# Substitutions in a minibinder against an Adineta steineri B30.2/SPRY protein

The target is a B30.2/SPRY domain-containing protein from Adineta steineri, possibly a single domain of it.

Target sequence: MPDDIFEMFAGDLEIKDNGQVVEHGPTIGHAVVRGSGEYSSGEHRFQFKIESYNMNKWIFFGIISHKVTMRSNTWAIPSCYGWGGQDSTTLNLAMHAGLNGYSCDFELNDIIELILDCDHRLIRLTNLRTKRTHMMDINLLKCPFPWHFLLNIFYPNDQVRILYTDSQEI

Starting binder: VTDEQIEEFFKLIKENNVDLKSILNYGIPVLSFVKESDDKSDDEAVEFILKSLYEFAKSKVRKQKQ

Computed backbone of the complex, before any changes:
């Protein structure tokens, strides 16, 4: 499996350090970035470090289908699944707060692990500091393979680095 | 959006001492999303915003009571 990097984006973002880093520009507003890897089978593990984090805290981690045209608001559409700042969760056409007990616990320098389990049609999110893990099932009719990881960032100068990628082919 | 829905929201905040700064901080990205989407009537936008803020307030109440 090729290494995954931050590649396609929409909104006020800059890709740095050969695709390993994404940074929000100086203008407040929603922006999204997609990973370069396409996943349809197996289990894929990503670790992201929050290297700059606005005190108002809005960073989203999730997935999107390759078939979706990227817009700055793509993180909150039918084909997007994941977890974000201020307890927000996106699934099945809706943004929710606190769904299934989700509480955003991200802090500066935290490492957030995202697992794409294509074979079981689910994703998992773990904060390596707090050890809290969340899971959601993916409706393939709404988010068909192949999947990409997706981040949404809202506040100026927020920055995320990819530390680790690992893929298990079956 | 009805007066009853608005009253229920503020009652939840007042009775549980939910921090208004937290509500506003959540509201900023929500309002920005609604503006950027440009896919809602004024009535639809207000309903979406109030529902989003109410759900967030309920999430905060649950965290206070764990």
């Amino acid at each position: 499996m090729p290494d995954d990097i931050f590649e396609m984006f929409a909104g006020d973002l800059e890709i740095k350090d050969n695709g390993q880093v994404v940074e929000h520009g100086p203008t407040i507003g929603h922006a999204v970035v997609r990973g370069s890897g396409e996943y349809s089978s197996g289990e894929h593990r990503f670790q992201f470090k929050i290297e700059s984090y606005n005190m108002n805290k809005w960073i989203f981690f999730g997935i999107i289908s390759h078939k979706v045209t990227m817009r700055s608001n793509t993180w909150a559409i039918p084909s997007c699944y994941g977890w974000g700042g201020q307890d927000s969760t996106t699934l099945n056409l809706a943004m929710h707060a606190g769904l299934n007990g989700y509480s955003c616990d991200f802090e500066l320098n935290d490492i957030i692990e995202l697992i794409l389990d294509c074979d079981h049609r689910l994703i998992r999110l773990t904060n390596l500091r707090t050890k809290r893990t969340h899971m959601m099932d993916i409706n393939l009719l709404k988010c068909p393979f192949p999947w990409h990881f997706l981040l949404n960032i809202f506040y100026p100068n927020d920055q995320v680095r990819i530390l680790y990628t690992d893929s298990q082919e079956i | 959006v009805t007066d009853e829905q608005i009253e229920e929201f503020f009652k939840l905040i007042k009775e549980n001492n939910v921090d208004l700064k937290s509500i506003l901080n959540y509201g900023i990205p929500v309002l920005s999303f609604v503006k950027e989407s440009d896919d809602k009537s004024d009535d639809e936008a207000v309903e979406f915003i109030l529902k989003s803020l109410y759900e967030f307030a309920k999430s905060k109440v649950r965290k206070q009571k764990q």

All structures and binding effects here are computed, and none has been checked by experiment.

## Contacts around target W58, Q86 and D87

Trial 1. Once F56Y is made, the predicted interaction stays about level with the reference, the best design so far and here the starting binder. Binder F56, on helix 3, rests against target Q86 and A97. Tyrosine keeps these contacts and reaches target D87, but its added hydroxyl brings no evident benefit. F56 stays.

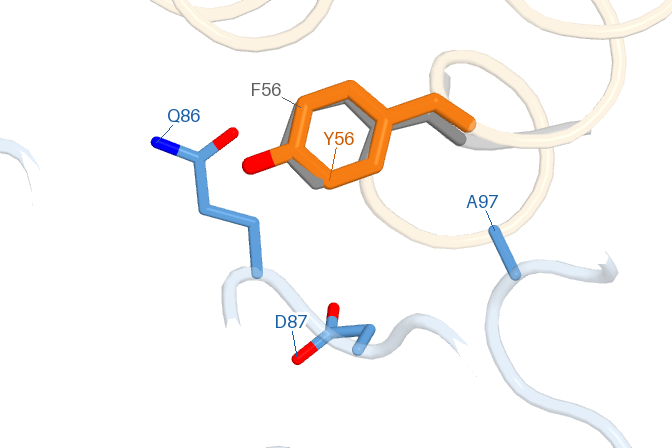
F56Y beside target Q86, D87 and A97, with the old side chain gray, the new one orange and target residues blue. Dashes in these pictures mark polar contacts in a single prediction; the text follows the consensus of the predictions, so the two can differ.

Trial 2. The binder with Y26K is a far weaker predicted hit than the reference. Binder Y26, on helix 2, lies against target W58 and Q86, whereas the lysine variant cannot be placed reliably. A flexible, charged chain is probably a poor replacement for a flat ring beside tryptophan.

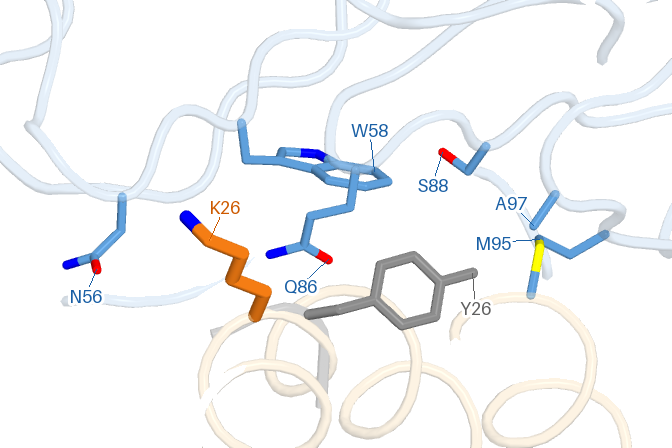
Y26K with target W58, Q86 and M95.

Trial 3. The P29L variant is predicted to bind much worse. Binder P29, on helix 2, nestles against target W58 and F154 and makes a backbone hydrogen bond to target H30. Leucine leaves the binding arrangement uncertain. It is also nonpolar, so proline's compact shape may be what suits this aromatic patch.

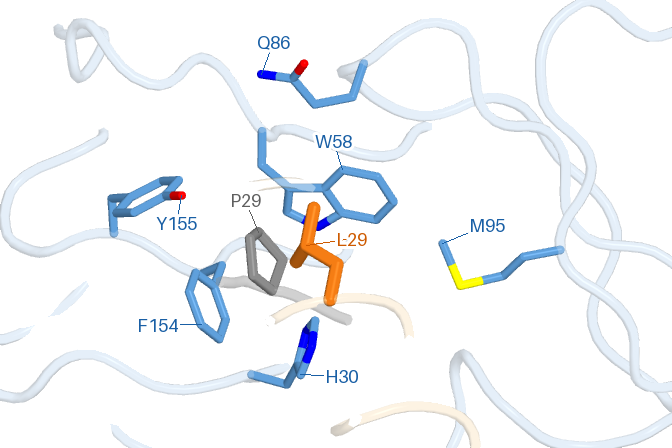
P29L with target H30, W58 and F154.

Trial 4. Swapped into the reference, S59N hardly alters predicted binding. Serine and asparagine on helix 3 both hydrogen bond to target D87 and touch target A97. One small polar group seems to do the other's job, and S59 is retained.

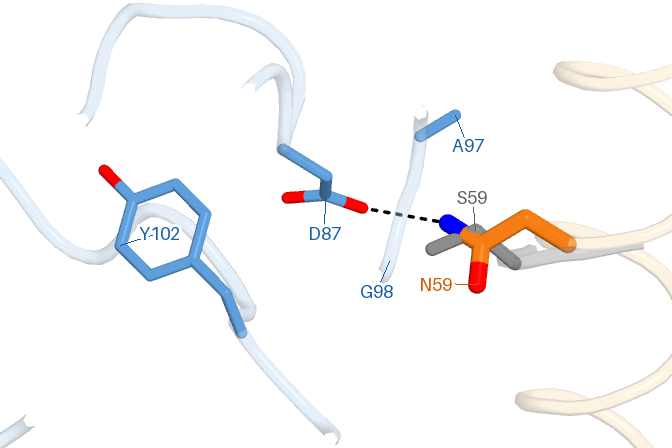
S59N near target D87 and A97.

Trial 5. By the model's reckoning, the K63R variant is about as good a binder as the reference. Binder K63, on helix 3, hydrogen bonds to target S103. Arginine still touches that serine but trades the bond for a salt bridge with target D87, while binder E36 loses hold of target H30. The gains and losses may cancel, and K63 stays.

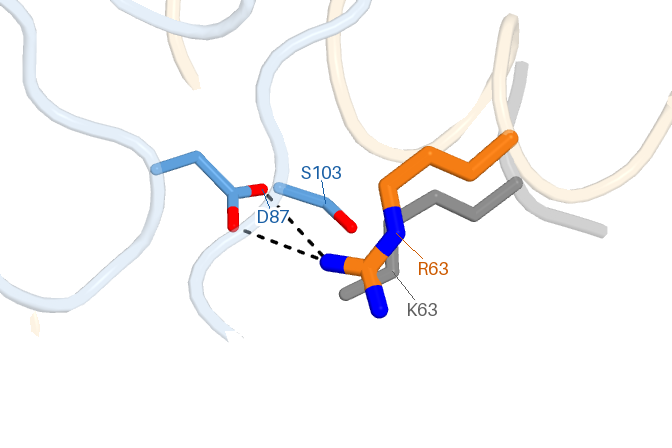
K63R with target D87 and S103.

## Helix 2 along target H30, W58 and N73

Trial 6. With E36Y in place, the binder is expected to bind more loosely. Binder E36 leans on target H30 and hydrogen bonds to its backbone and to target S72. Tyrosine only grazes target N73, and binder S37 loses its bond to that residue. New contacts from binder V30 and F33 apparently cannot replace this polar network.

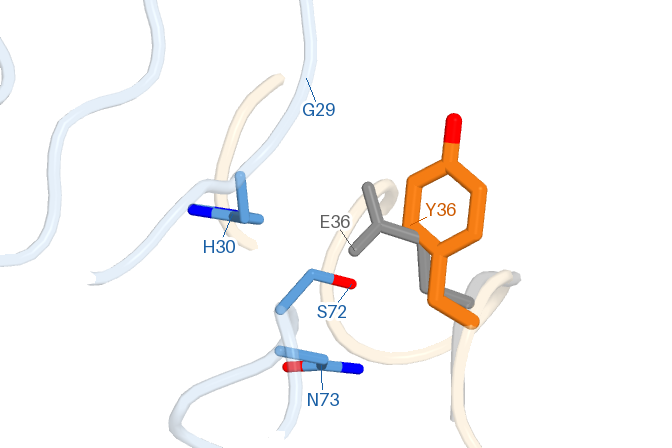
E36Y near target H30, S72 and N73.

Trial 7. Once Y26V is made, the modeled interaction is severely undermined. The ring contacts with target W58 and Q86 give way to an unresolved binding position. Since nonpolar valine fares poorly like charged lysine, the site probably needs tyrosine's reach and broad face.

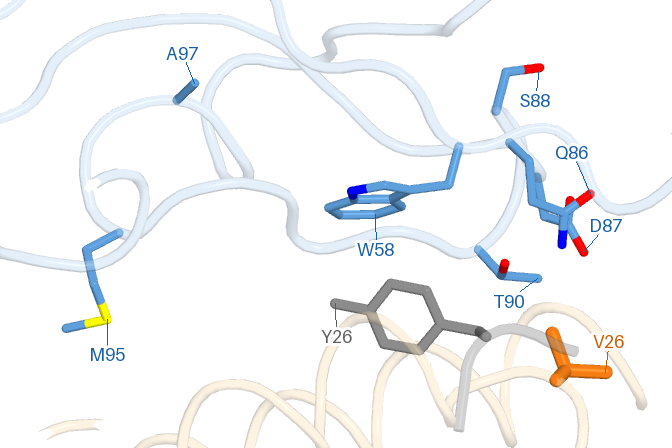
Y26V with target W58, Q86 and M95.

Trial 8. The binder with E36L is a weaker predicted hit than the reference, and no dependable arrangement emerges for it. Leucine is close to glutamate in size but has no side-chain oxygen to accept hydrogen bonds from target H30 and S72, a likely cause of the decline.

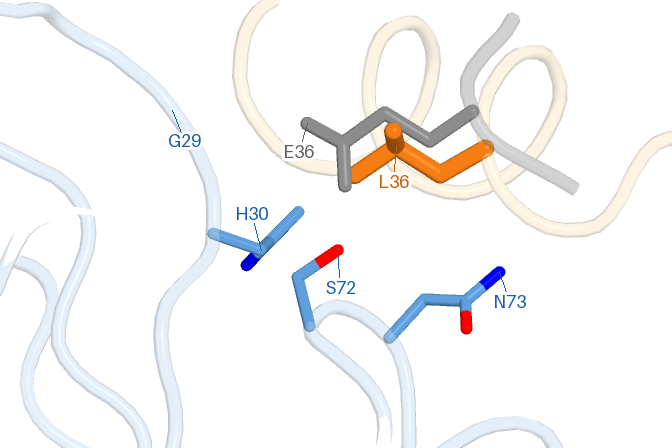
E36L near target H30, S72 and N73.

Trial 9. The P29I variant is predicted to bind worse. Isoleucine preserves proline's contacts with target H30, W58 and F154, but its neighbors change. Binder Y26 leaves target W58, and binder E36 exchanges its bonds to target H30 and S72 for contact with target N73. The bulkier residue may shift how the helix sits.

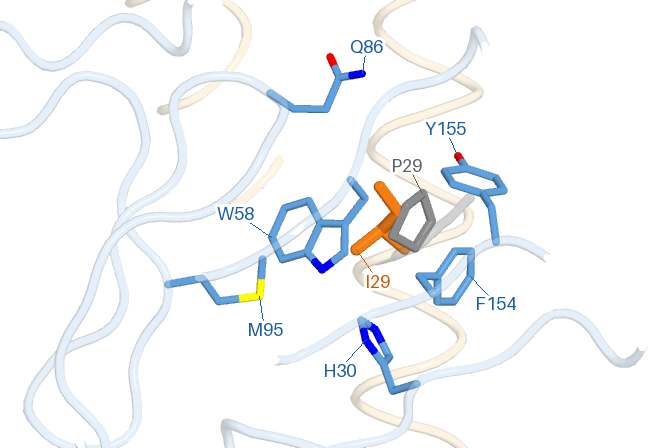
P29I with target H30, W58 and F154.

Trial 10. Swapped into the reference, F33G greatly boosts predicted binding. Binder F33 presses against target N73, W75 and A76, while glycine only brushes target H30, N73 and W75. Elsewhere, binder N25 settles against target N56 and Q86 and binder V30 meets target M95, although binder Y26 leaves target W58. Removing the ring plausibly lets the helix seat better, outweighing glycine's usual cost to helix stability. This variant becomes the reference.

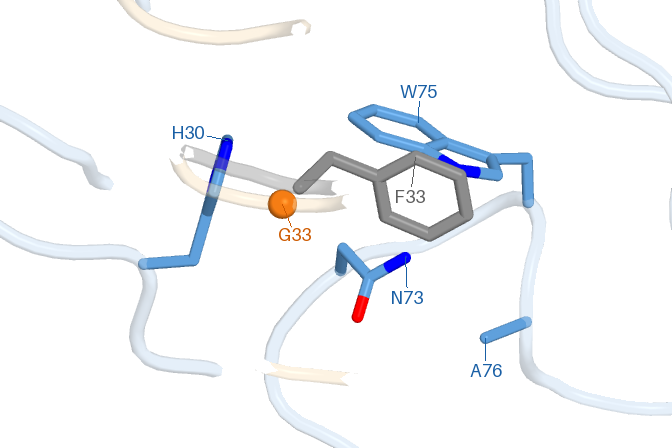
F33G with target H30, N73, W75 and A76.

Trial 11. By the model's reckoning, the G33S variant is a far weaker binder than the new reference. Like glycine, serine touches the target only lightly, here at H30, W75 and A76, but binder S37 loses its hydrogen bond to target N73. With both serine and phenylalanine well behind glycine, even a small side chain may obstruct the closest fit.

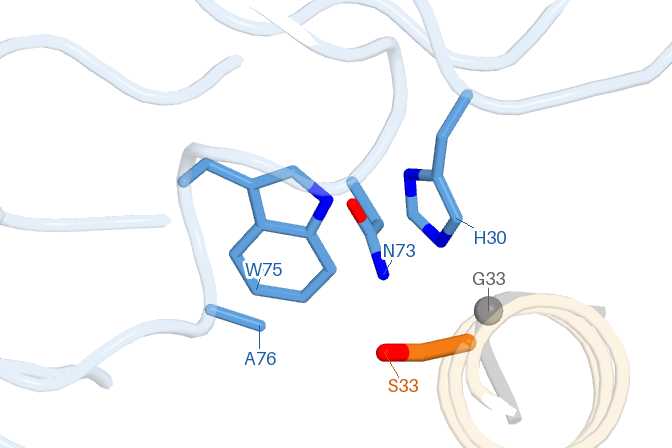
G33S with target H30, N73, W75 and A76.

Trial 12. With P29H in place, the binder is expected to bind much more loosely. Histidine keeps proline's contacts, lies against target H30 and hydrogen bonds to target Y155. However, binder N25, S37 and K60 lose their respective links to target Q86, N73 and D87. As with leucine and isoleucine, extra bulk may disturb the wider fit.

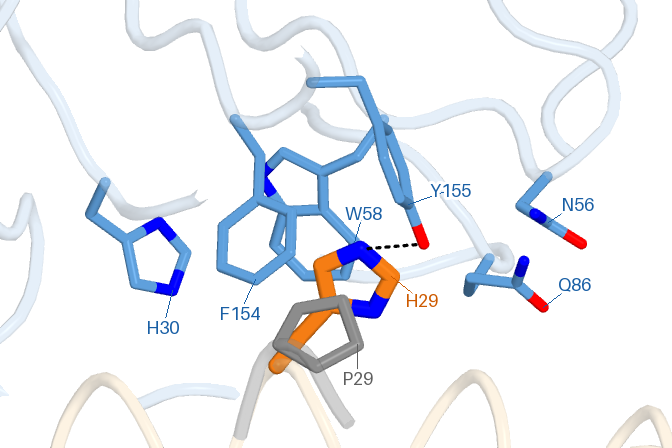
P29H with target H30, W58, F154 and Y155.

Trial 13. Once E36L is made, this time alongside G33, the predicted interaction is badly undermined. Glutamate's bonds to target H30 and S72 vanish, and leucine finds no lasting partner. Binder S37 also releases target N73, though binder V30 gains a backbone bond to target W75. Glutamate's polar tip appears to matter in both backgrounds.

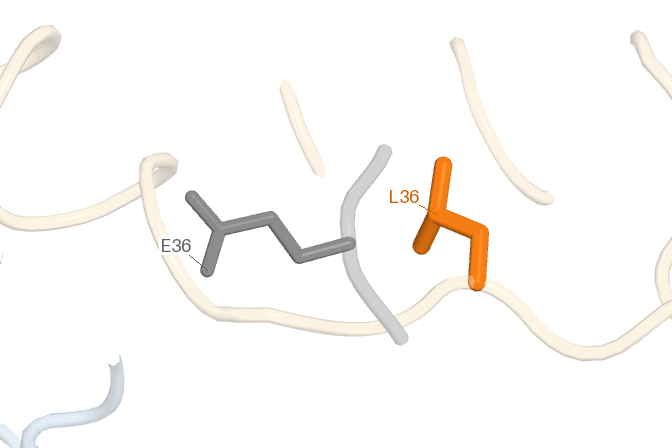
E36L with the old binder laid onto the new pose and no target residue near enough to draw.

## Helix 2 near target M55, W75 and M95

Trial 14. The binder with K21M is a weaker predicted hit than the reference. Binder K21 skims target M55, and methionine makes no persistent contact. Binder Y26 regains target W58 while binder N25 slips from target Q86. These small shifts do not clearly explain the result.

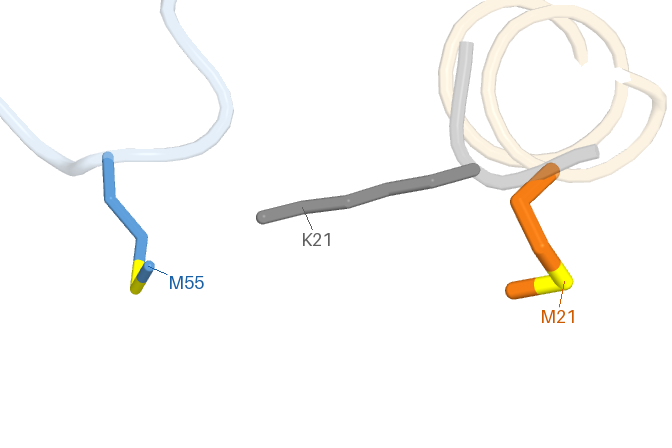
K21M near target M55.

Trial 15. The V34I variant is predicted to bind worse. Valine has a glancing contact with target W75, which the slightly larger isoleucine does not maintain. So faint a contact says little about the cause.

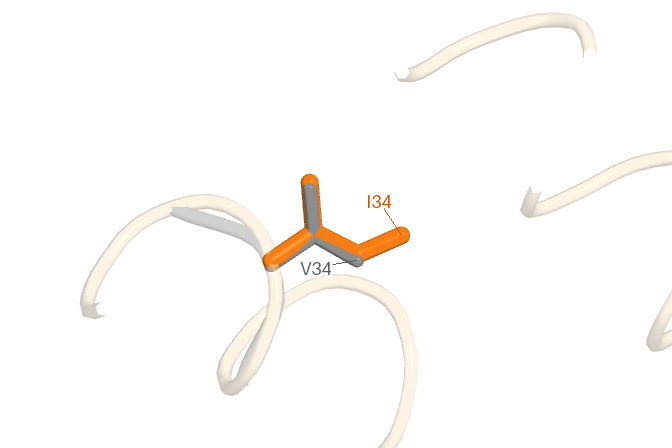
V34I, with no target residue close enough to draw.

Trial 16. Swapped into the reference, V30Y sharply impairs predicted binding. Binder V30 tucks against target M95, a natural pairing of nonpolar side chains. With tyrosine the complex cannot be modeled with confidence, perhaps because the ring is too large for the space.

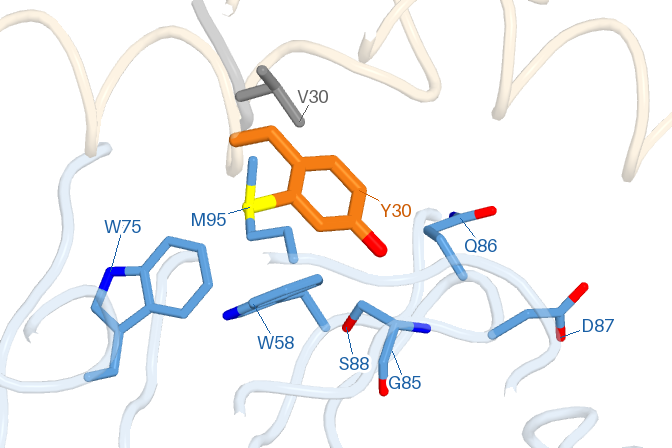
V30Y with target W58, W75 and M95.

## Helix 3 beside target A97

Trial 17. By the model's reckoning, the E55Y variant is a far weaker binder than the reference. Binder E55 only just reaches target A97, whereas tyrosine lies against target A94 and H96. Other contacts appear, including a salt bridge from binder D38 to target R71, but binder N25 loses both target N56 and Q86. The ring may draw the binder into a less favorable position.

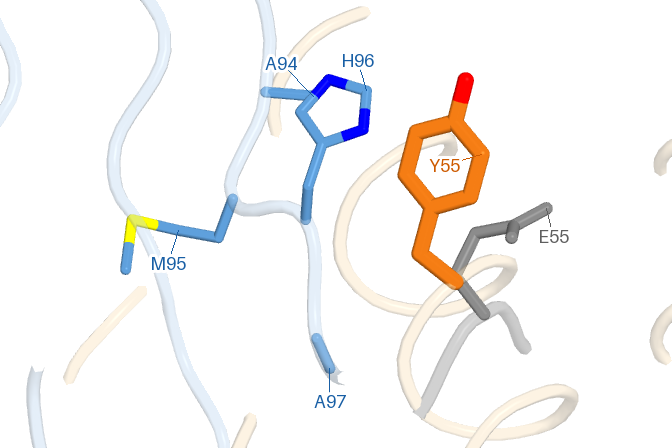
E55Y with target A94, H96 and A97.

Trial 18. With S59H in place, the binder is expected to bind more tightly. In this reference, binder S59 rests on target A97 without its earlier hydrogen bond to target D87. Histidine supplies that bond and spreads across target D87, A97 and G98, while binder K60 loses its salt bridge to the same aspartate. A ring that both donates a hydrogen bond and covers more surface seems to suit this loop. The substitution is carried forward.

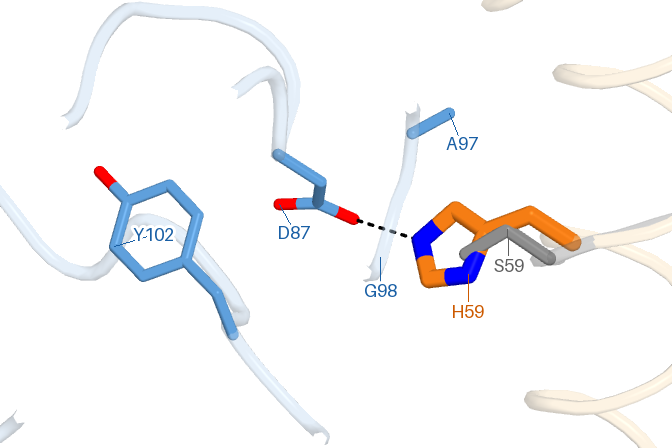
S59H with target D87, A97 and G98.

## What the target asks of a binder

The best design carries F33G+S59H. It is predicted to bind far better than the starting binder, and its interface is modeled with confidence.

Final binder: VTDEQIEEFFKLIKENNVDLKSILNYGIPVLSGVKESDDKSDDEAVEFILKSLYEFAKHKVRKQKQ

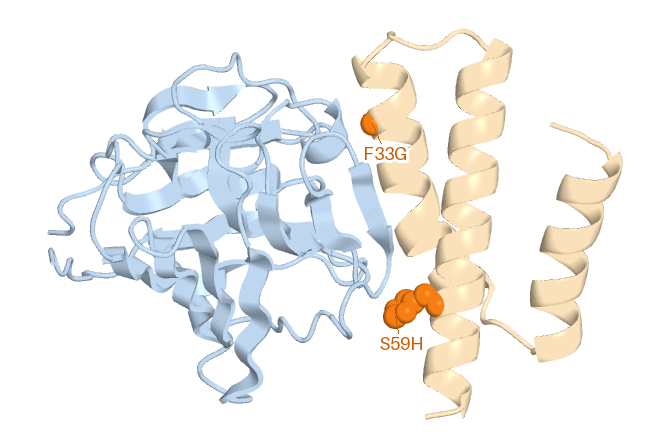
The final complex, with the target pale blue, the binder pale orange and the positions changed by F33G+S59H as orange spheres.

On helix 2, the predictions favor an aromatic Y26 against target Q86 and M95, a compact P29 against target W58 and F154, and a small nonpolar V30 against target M95. They favor glycine at 33, whose backbone hydrogen bonds to target N73 in the final model, and glutamate at 36 for bonding to target H30 and S72. Binder N25 and S37 add hydrogen bonds, and I28 and S32 touch target F154, though none of these was varied.

On helix 3, the predictions favor histidine at 59, bonded to target D87. Position 56 accepts either phenylalanine or tyrosine, and position 63 either lysine or arginine, at least in the starting background.

The models argue against losing the ring at 26, adding bulk at 29, 30 or 33, and putting leucine or tyrosine at 36. They also disfavor K21M, V34I and E55Y at the margins. Overall, they favor a closely seated helix 2 with its hydrogen bonds intact over extra contacts that unsettle it.